Interviewer: The target is a Toprim domain-containing protein from Nitrosopumilales.

Target sequence: MVSLYGFVENLGNKRHWQIEQTQNQYIKLWSNIEFSFENYLIFPVTIEIMQLTELEIEDMKNFINSLNLKNDSIVVVEGKRDSTALRNLGFCGKLCEFHRFKGLARFVDSVASYKNIIVLLDGDRKGKYLTSKIITQLERRTKVDLSFKRKLARITRGKIRYIEDLAMYTQFFQ

Starting minibinder: PSFAGFSDAELRAKARIQAEVLTRRQLRALGLDPDDYDLDDHDGDERQRAVAEFFAAAKQYFFEEMKAQ

Predicted structure:
């Protein structure tokens, strides 16, 4: 937005000035204070996301084992950080990174020969959209398996939205 | 889980992984793309420096927490 101060002239300069100063103070405060590590420690909800239970760690180990046992499959993730996270947790099966393909058609042609396409894309808007596009393009050619993504969401209790964040479990994988 | 058998170098490597996850999640929570930042770059603009300082503090925090266990 180029400027809003001109749009509120008929309400009086005081009200426009208060809105602009408040937004500027909030933006400056938000960028400096919320990115301070000391202020991060004041928001314990974020710290709790990084705390893992013994049960959760065991469930994650079993999840990786179940992925490794899935025959004739390929796991699709979005990018390199996602594939690295899974490898560091001990996944040793077939993996591909969607962002290395030059579009959906190239991806589909590359993976359609696998019996099972295991979709582990991020839980944000882009990941959900991409998941739905993959289903639409591949369901007539092979099996698109969403069950591992649902199991992962259950194990993590909805605490992660990004596959790369699974790296937090590596501290307990020896 | 115990960290008593690891060297300082091993604990710093583990702490770096945790700090990376935390810093990238914080960037996303603020509506920023983590891939736009080099977490080790202390010589950039004001926001890049704040990110690098956050990451450095997070690395030290996790290292000390792991050593205490």
């Amino acid at each position: 937005m180029v400027s809003l101060y001109g749009f509120v002239e008929n309400l009086g300069n005081k009200r426009h000035w208060q809105i602009e100063q408040t937004q500027n103070q909030y933006i400056k405060l938000w960028s400096n204070i919320e990115f301070s590590f000391e202020n991060y420690l004041i928001f314990p909800v974020t710290i709790e996301i990084m705390q893992l239970t013994e049960l959760e760690i065991e469930d994650m180990k079993n999840f990786i084992n179940s992925l490794n046992l899935k025959n004739d499959s390929i796991v699709v993730v979005e990018g390199k950080r996602d594939s690295t996270a899974l490898r560091n947790l001990g996944f040793c099966g077939k993996l591909c990174e969607f962002h290395r393909f030059k579009g959906l058609a190239r991806f589909v042609d590359s993976v359609a020969s696998y019996k099972n396409i295991i979709v582990l894309l991020d839980g944000d808007r882009k990941g959900k959209y991409l998941t739905s596009k993959i289903i639409t393009q591949l369901e007539r050619r092979t099996k698109v398996d969403l069950s591992f993504k649902r199991k992962l969401a259950r194990i993590t209790r909805g605490k992660i939205r990004y596959i790369e964040d699974l790296a937090m479990y590596t501290q307990f994988f020896q | 889980p115990s960290f008593a058998g690891f060297s300082d170098a091993e604990l710093r490597a583990k702490a770096r992984i945790q700090a990376e996850v935390l810093t990238r999640r914080q960037l996303r929570a603020l509506g920023l793309d983590p891939d736009d930042y080099d977490l080790d770059d202390h010589d950039g603009d004001e926001r890049q420096r704040a990110v690098a300082e956050f990451f450095a503090a997070a690395k030290q925090y996790f290292f000390e927490e792991m050593k205490a266990q």

All structures and effects here come from computation, not experiment.

The first design is L30->A/A58->S. Binder L30 rests on target W30 and F35, and binder A58 on target F37. Do these swaps leave binding unchanged?

Designer: No, predicted binding goes up, and this becomes the baseline. A30 only grazes target N39, S58 has no stable contact, and the binder shifts. Shedding hydrophobic bulk may let it settle better, though neither swap can be credited alone.

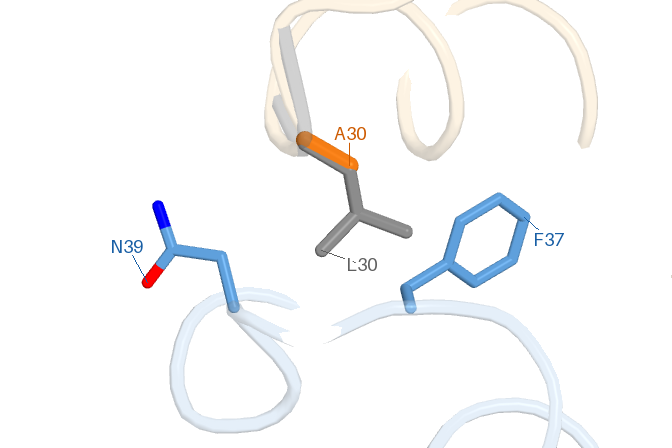
L30->A near target F37 and N39, with the old side chain gray, the new one orange and target residues blue. Only one of the repeated predictions is pictured each time, with dashes for its possible hydrogen bonds; the text goes by what most predictions agree on, which may be fewer bonds.

Interviewer: Next is E53->P/Y61->F. Binder E53 has no lasting contact, and Y61 lies against target I47. Would this improve on the baseline?

Designer: No, it's a large predicted setback. F61 touches target Q25 and I47, but binder V21 and L22 slip off target M50. Proline may disrupt the second helix, or the missing hydroxyl may matter.

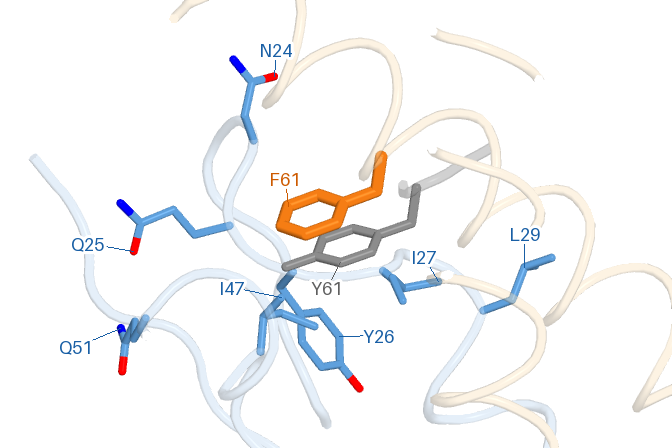
Y61->F with target Q25, Y26 and I47.

Interviewer: Binder R25 touches target T46, hydrogen-bonds to the K159 backbone and forms a salt bridge with D165. Binder R28 meets target Y162 and pairs with E164. Does R25->Y/R28->E damage the interface?

Designer: Yes, binding likely suffers badly, and no reliable pose emerges. Both positive charges vanish beside an acidic patch, which probably repels the new glutamate.

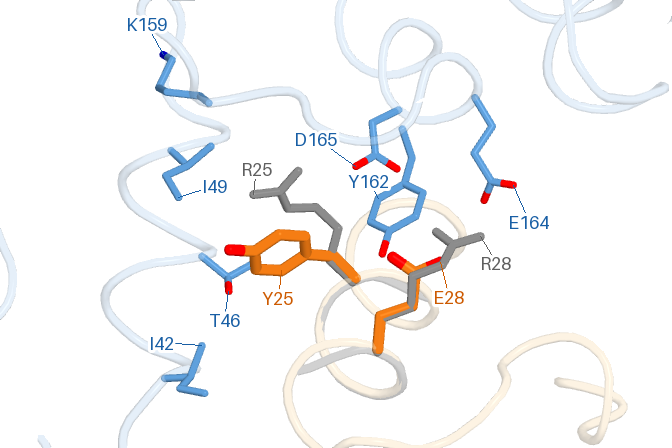
R25->Y/R28->E overlaid on the earlier pose, near target Y162, E164 and D165.

Interviewer: Binder L22 nestles among target F43, T46, I47 and M50, while E65 has no regular partner. True or false: L22->W/E65->V binds about as well as the baseline?

Designer: False; it is predicted to bind far worse. V65 reaches target I19 and M50, but W22 keeps only F43 and T46 as the binder moves. Tryptophan may be too bulky for this hydrophobic site.

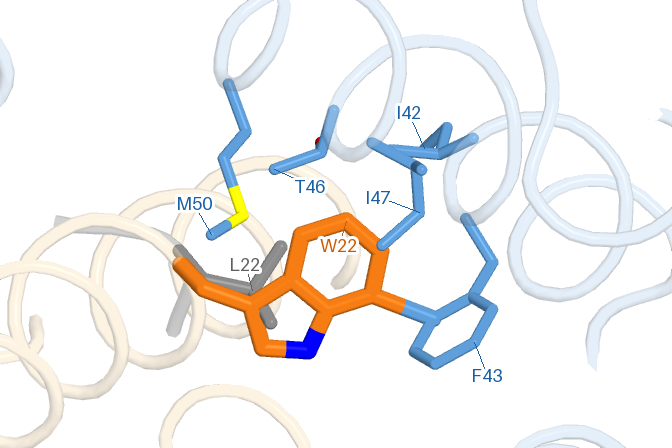
L22->W with target F43, T46, I47 and M50.

Interviewer: Neither binder L27 nor E53 touches the target consistently. Which way does affinity move with L27->F/E53->K?

Designer: Sharply downward, in the prediction. F27 finds target W30 and K53 brushes N32, but the pose changes and binder L22 loses target M50. The new aromatic contact may cost better packing elsewhere.

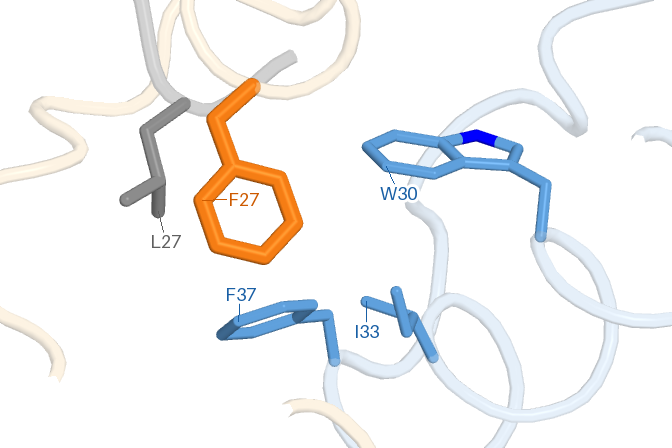
L27->F with target W30, I33 and F37.

Interviewer: Binder L22 fills that hydrophobic site, and R24 pairs with target E164 while lying against the like-charged R81. Does L22->F/R24->I leave binding unchanged?

Designer: No, computed binding drops steeply. F22 touches target F43, P44 and I47 but loses T46 and M50. I24 stays against target R81 without the salt bridge. Both a poorly fitting ring and the lost charge could contribute.

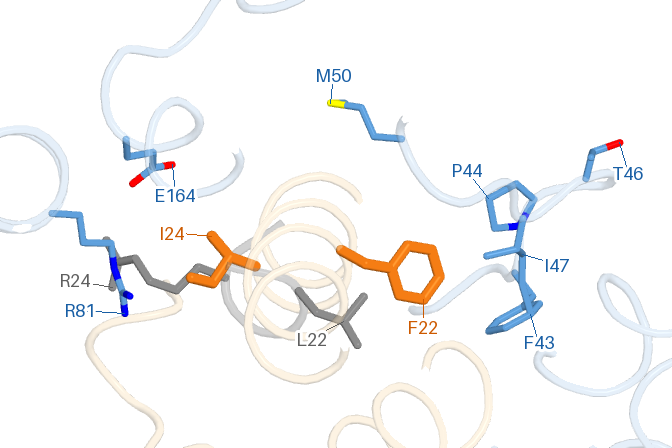
L22->F/R24->I with target F43, I47, R81 and E164.

Interviewer: Binder K14 skims target T170, Q171 and F173, and E46 holds no contact. Would K14->Y/E46->Y be an improvement?

Designer: No, it's a major predicted setback, with no dependable pose. Such sparse starting contacts don't explain the loss.

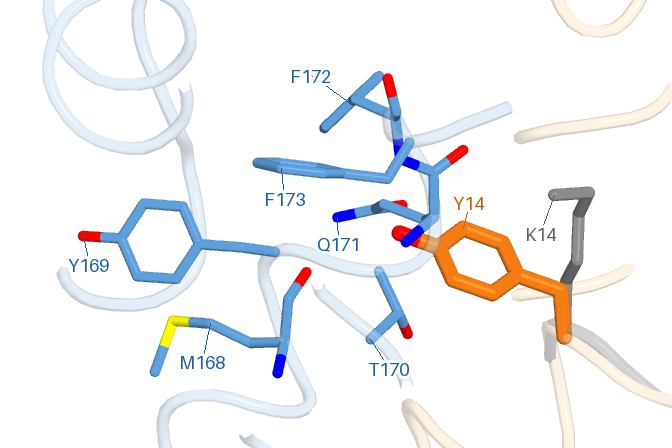
K14->Y overlaid on the earlier pose, near target T170, Q171 and F173.

Interviewer: Binder R28 engages target Y162 and E164, and binder Y61 meets target I47. Can you tell me whether R28->M/Y61->L harms the interface?

Designer: Yes, binding likely suffers greatly; the binder can't be placed with confidence. Methionine cannot form the salt bridge and leucine lacks the aromatic ring, so either could be responsible.

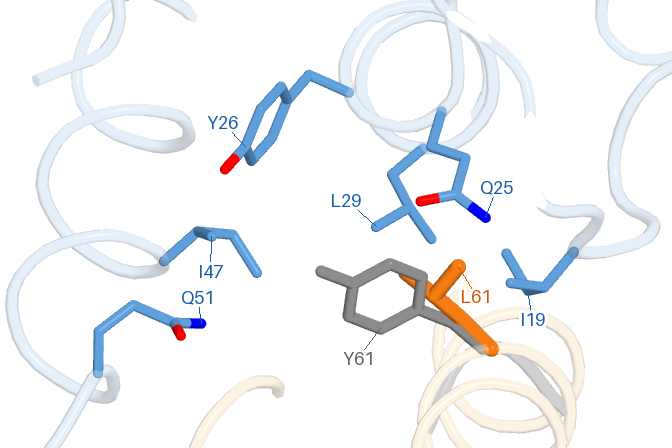
Y61->L overlaid on the earlier pose, near target Y26 and I47.

Interviewer: Binder R24 pairs with target E164, while binder Q26 touches target F43 and hydrogen-bonds to T46. My claim is that R24->L/Q26->N matches the baseline. True or false?

Designer: False; predicted binding is much worse, again without a trustworthy pose. Leucine removes the charge, and the shorter asparagine may not reach target T46.

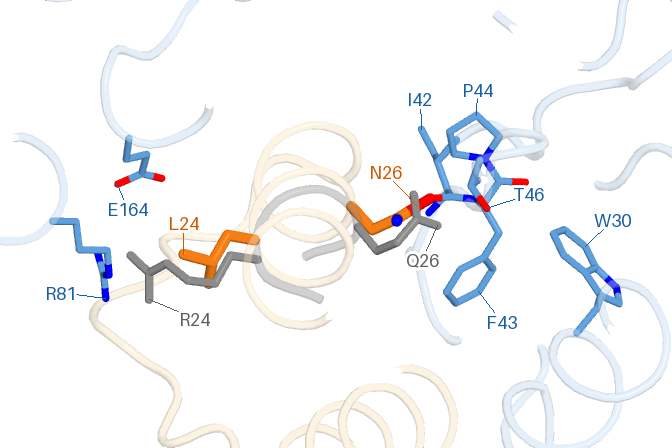
R24->L/Q26->N with target F43, T46, R81 and E164.

Interviewer: Binder R25 contacts target T46, the K159 backbone and, through a salt bridge, D165. Binder A57 just reaches target L29. Where does affinity go with R25->M/A57->V?

Designer: Upward, as modelled, and this is the new baseline. M25 lies against target T46, I49 and D165, and V57 against target Y26 and L29. Binder R28 picks up the salt bridge to target D165. The pair plausibly adds hydrophobic packing while keeping that acid partnered.

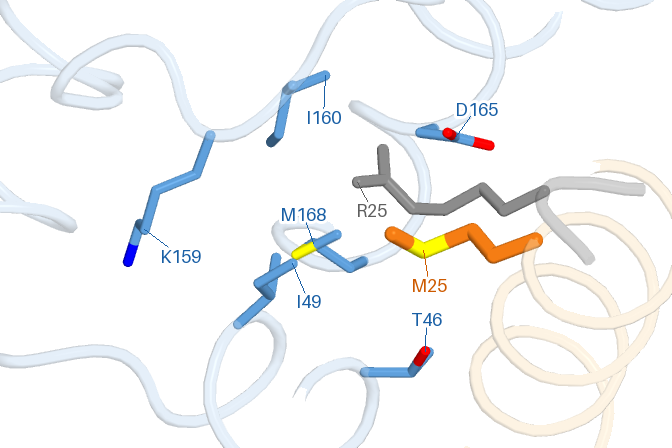
R25->M with target T46, I49 and D165.

Interviewer: Binder V51 has no persistent contact, and F54 sits against target Y26, W30 and F43. Is binding unchanged by V51->E/F54->Y?

Designer: No, it is predicted to fall a long way. The binder shifts, both new residues land on target F37, and binder Q26 loses its hydrogen bond to target T46. The aromatic cluster may disfavor a hydroxyl, though the added charge could also matter.

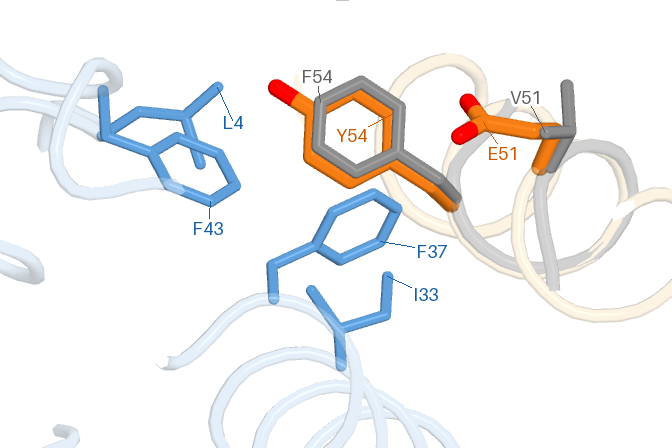
V51->E/F54->Y with target I33, F37 and F43.

Interviewer: Binder Y61 now rests on target T22, and E64 has no steady partner. Would Y61->F/E64->V improve our hit?

Designer: No, it's a severe predicted setback. V64 finds nothing, F61 moves to target F37, and binder M25 leaves target T46 and I49. The hydroxyl may help position the binder, although no hydrogen bond appears for it.

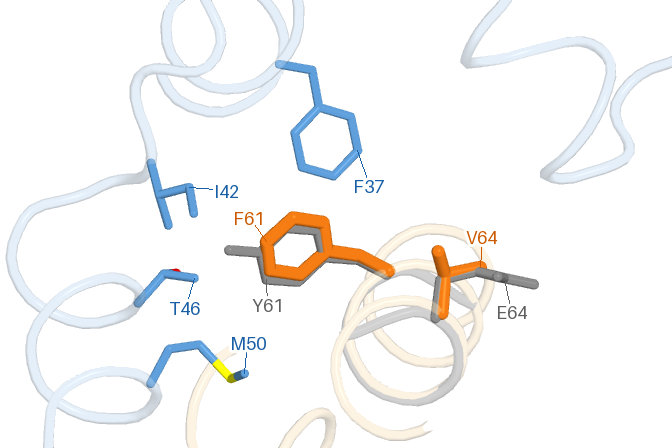
Y61->F/E64->V with target F37, T46 and M50.

Interviewer: Binder R28 touches target Y162 and now pairs with both E164 and D165. Binder E53 leans on target L29. Does R28->Y/E53->D damage the interface?

Designer: Yes, binding likely suffers heavily. D53 keeps its contact, but Y28 moves to target A153, R157 and G158. Losing the salt bridges probably releases the first helix from its position.

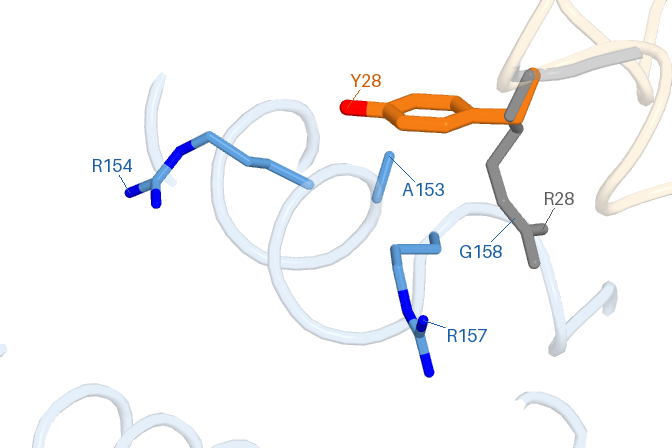
R28->Y with target A153, R157 and G158.

Interviewer: Binder E53 meets target L29, and binder F54 meets target Y26, W30 and F43. True or false: E53->I/F54->M binds about as well as the baseline?

Designer: True, about equally in the prediction, so the baseline stays. I53 loses contact, while M54 touches target W30 and hydrogen-bonds through its backbone to Y26. In the shifted pose, binder Y61 and F62 gain target I47, perhaps offsetting packing lost by binder L22 and M25.

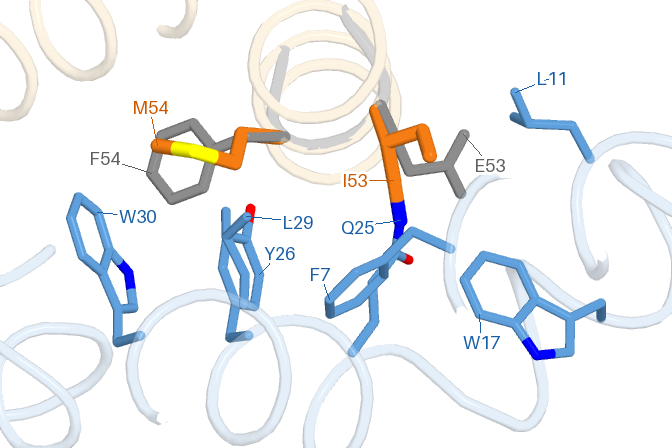
E53->I/F54->M with target Y26, L29 and W30.

Interviewer: Binder D35, in a loop, forms a salt bridge with target R81, and binder Y61 touches target T22. Which direction does D35->A/Y61->F take affinity?

Designer: Downward, by the model. F61 keeps target T22 and adds I47, but A35 loses the salt bridge, and binder L22, M25 and Q26 each shed packing. Either the charge or the hydroxyl could account for it.

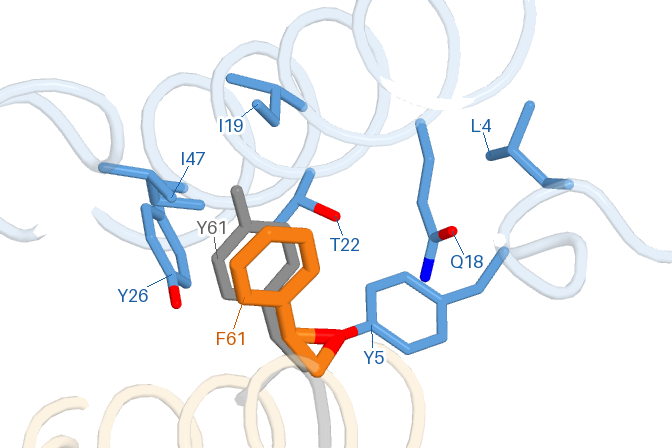
Y61->F with target T22, Y26 and I47.

Interviewer: Binder K14 now hydrogen-bonds to the backbone of target Q171, and binder R28 holds target Y162, E164 and D165. Does K14->A/R28->Y leave binding unchanged?

Designer: No, predicted binding plunges, and the binder adopts a different pose. A14 meets target F7, and Y28 again lands on target A153, R157 and G158. That repeat, alongside a different swap, suggests the arginine is an anchor.

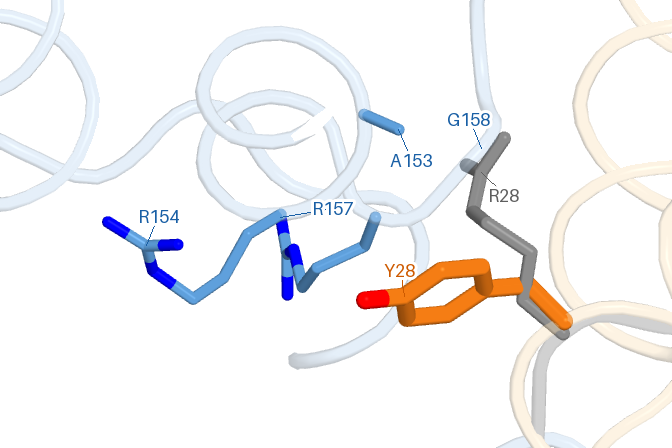
R28->Y beside target A153, R154, R157 and G158.

Interviewer: Binder R24 pairs with target E164 beside R81, and binder A29 touches target I42. Would R24->Q/A29->Y be a step up?

Designer: No, it's a big predicted setback. Y29 still meets target I42, Q24 only brushes target R81 and E164, and binder L22 loses target F43. Neutral glutamine probably can't replace the salt bridge, and tyrosine's bulk may displace the helix.

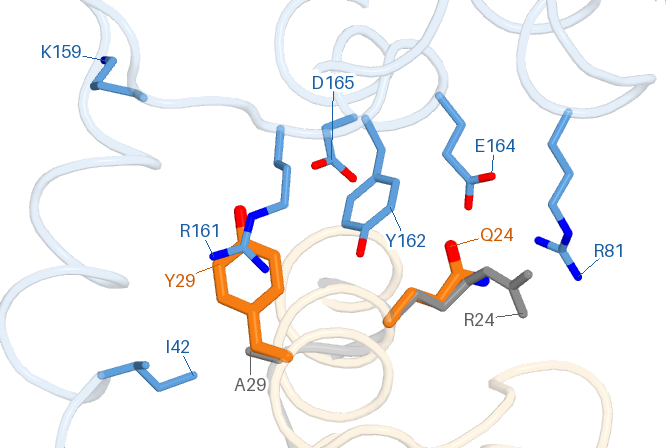
R24->Q/A29->Y with target I42, R81 and E164.

Interviewer: Binder P1 lies on target E54 and F172, and Q60 has no stable contact. Does P1->F/Q60->I hurt the interface?

Designer: No, binding likely holds, and the baseline stays. F1 keeps target F172, and I60 grazes target Y26. These positions seem peripheral enough to tolerate the swaps, despite some packing lost elsewhere.

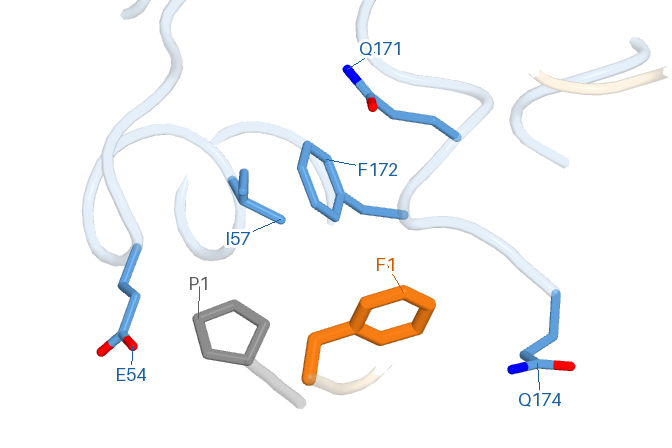
P1->F with target E54 and F172.

Interviewer: Which design comes out best overall?

Designer: The one carrying L30->A/A58->S/R25->M/A57->V. It has a confidently modelled interface and is predicted to bind far better than the start.

Final sequence: PSFAGFSDAELRAKARIQAEVLTRMQLRAAGLDPDDYDLDDHDGDERQRAVAEFFAVSKQYFFEEMKAQ

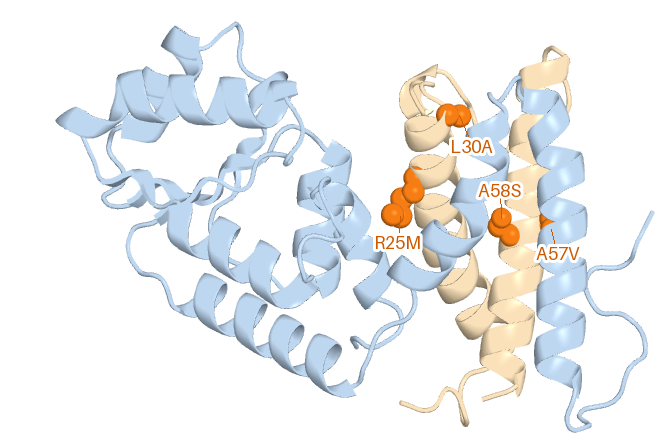
The final complex, with the target pale blue, the binder pale orange and side chains that differ from the start as orange spheres.

Interviewer: What does this target want from a binder?

Designer: The predictions favor hydrophobic packing beside a charged anchor, though the paired swaps make each position's role an inference. On the first helix, binder V21, L22 and M25 cover the target surface around F43, T46, I47, I49 and M50, where aliphatic side chains appear to suit. Binder Q26 adds a hydrogen bond to target T46, and a small residue suffices at binder position 30.

Arginines are favored at binder positions 24 and 28, facing target E164 and D165; every design replacing either is predicted to be far worse. Binder D35 supplies the opposite charge for target R81.

On the second helix, binder F54 and V57 fit the target patch of Y26, L29 and W30, with methionine tolerated at 54 alongside E53->I. Binder S58 hydrogen-bonds to target Y26 in the final model, and tyrosine is preferred at binder position 61.

The predictions argue against removing those arginines or that tyrosine, and against large rings at binder position 22. They also discourage adding aromatic bulk just to gain a contact, since it often accompanies a shifted pose and lost packing.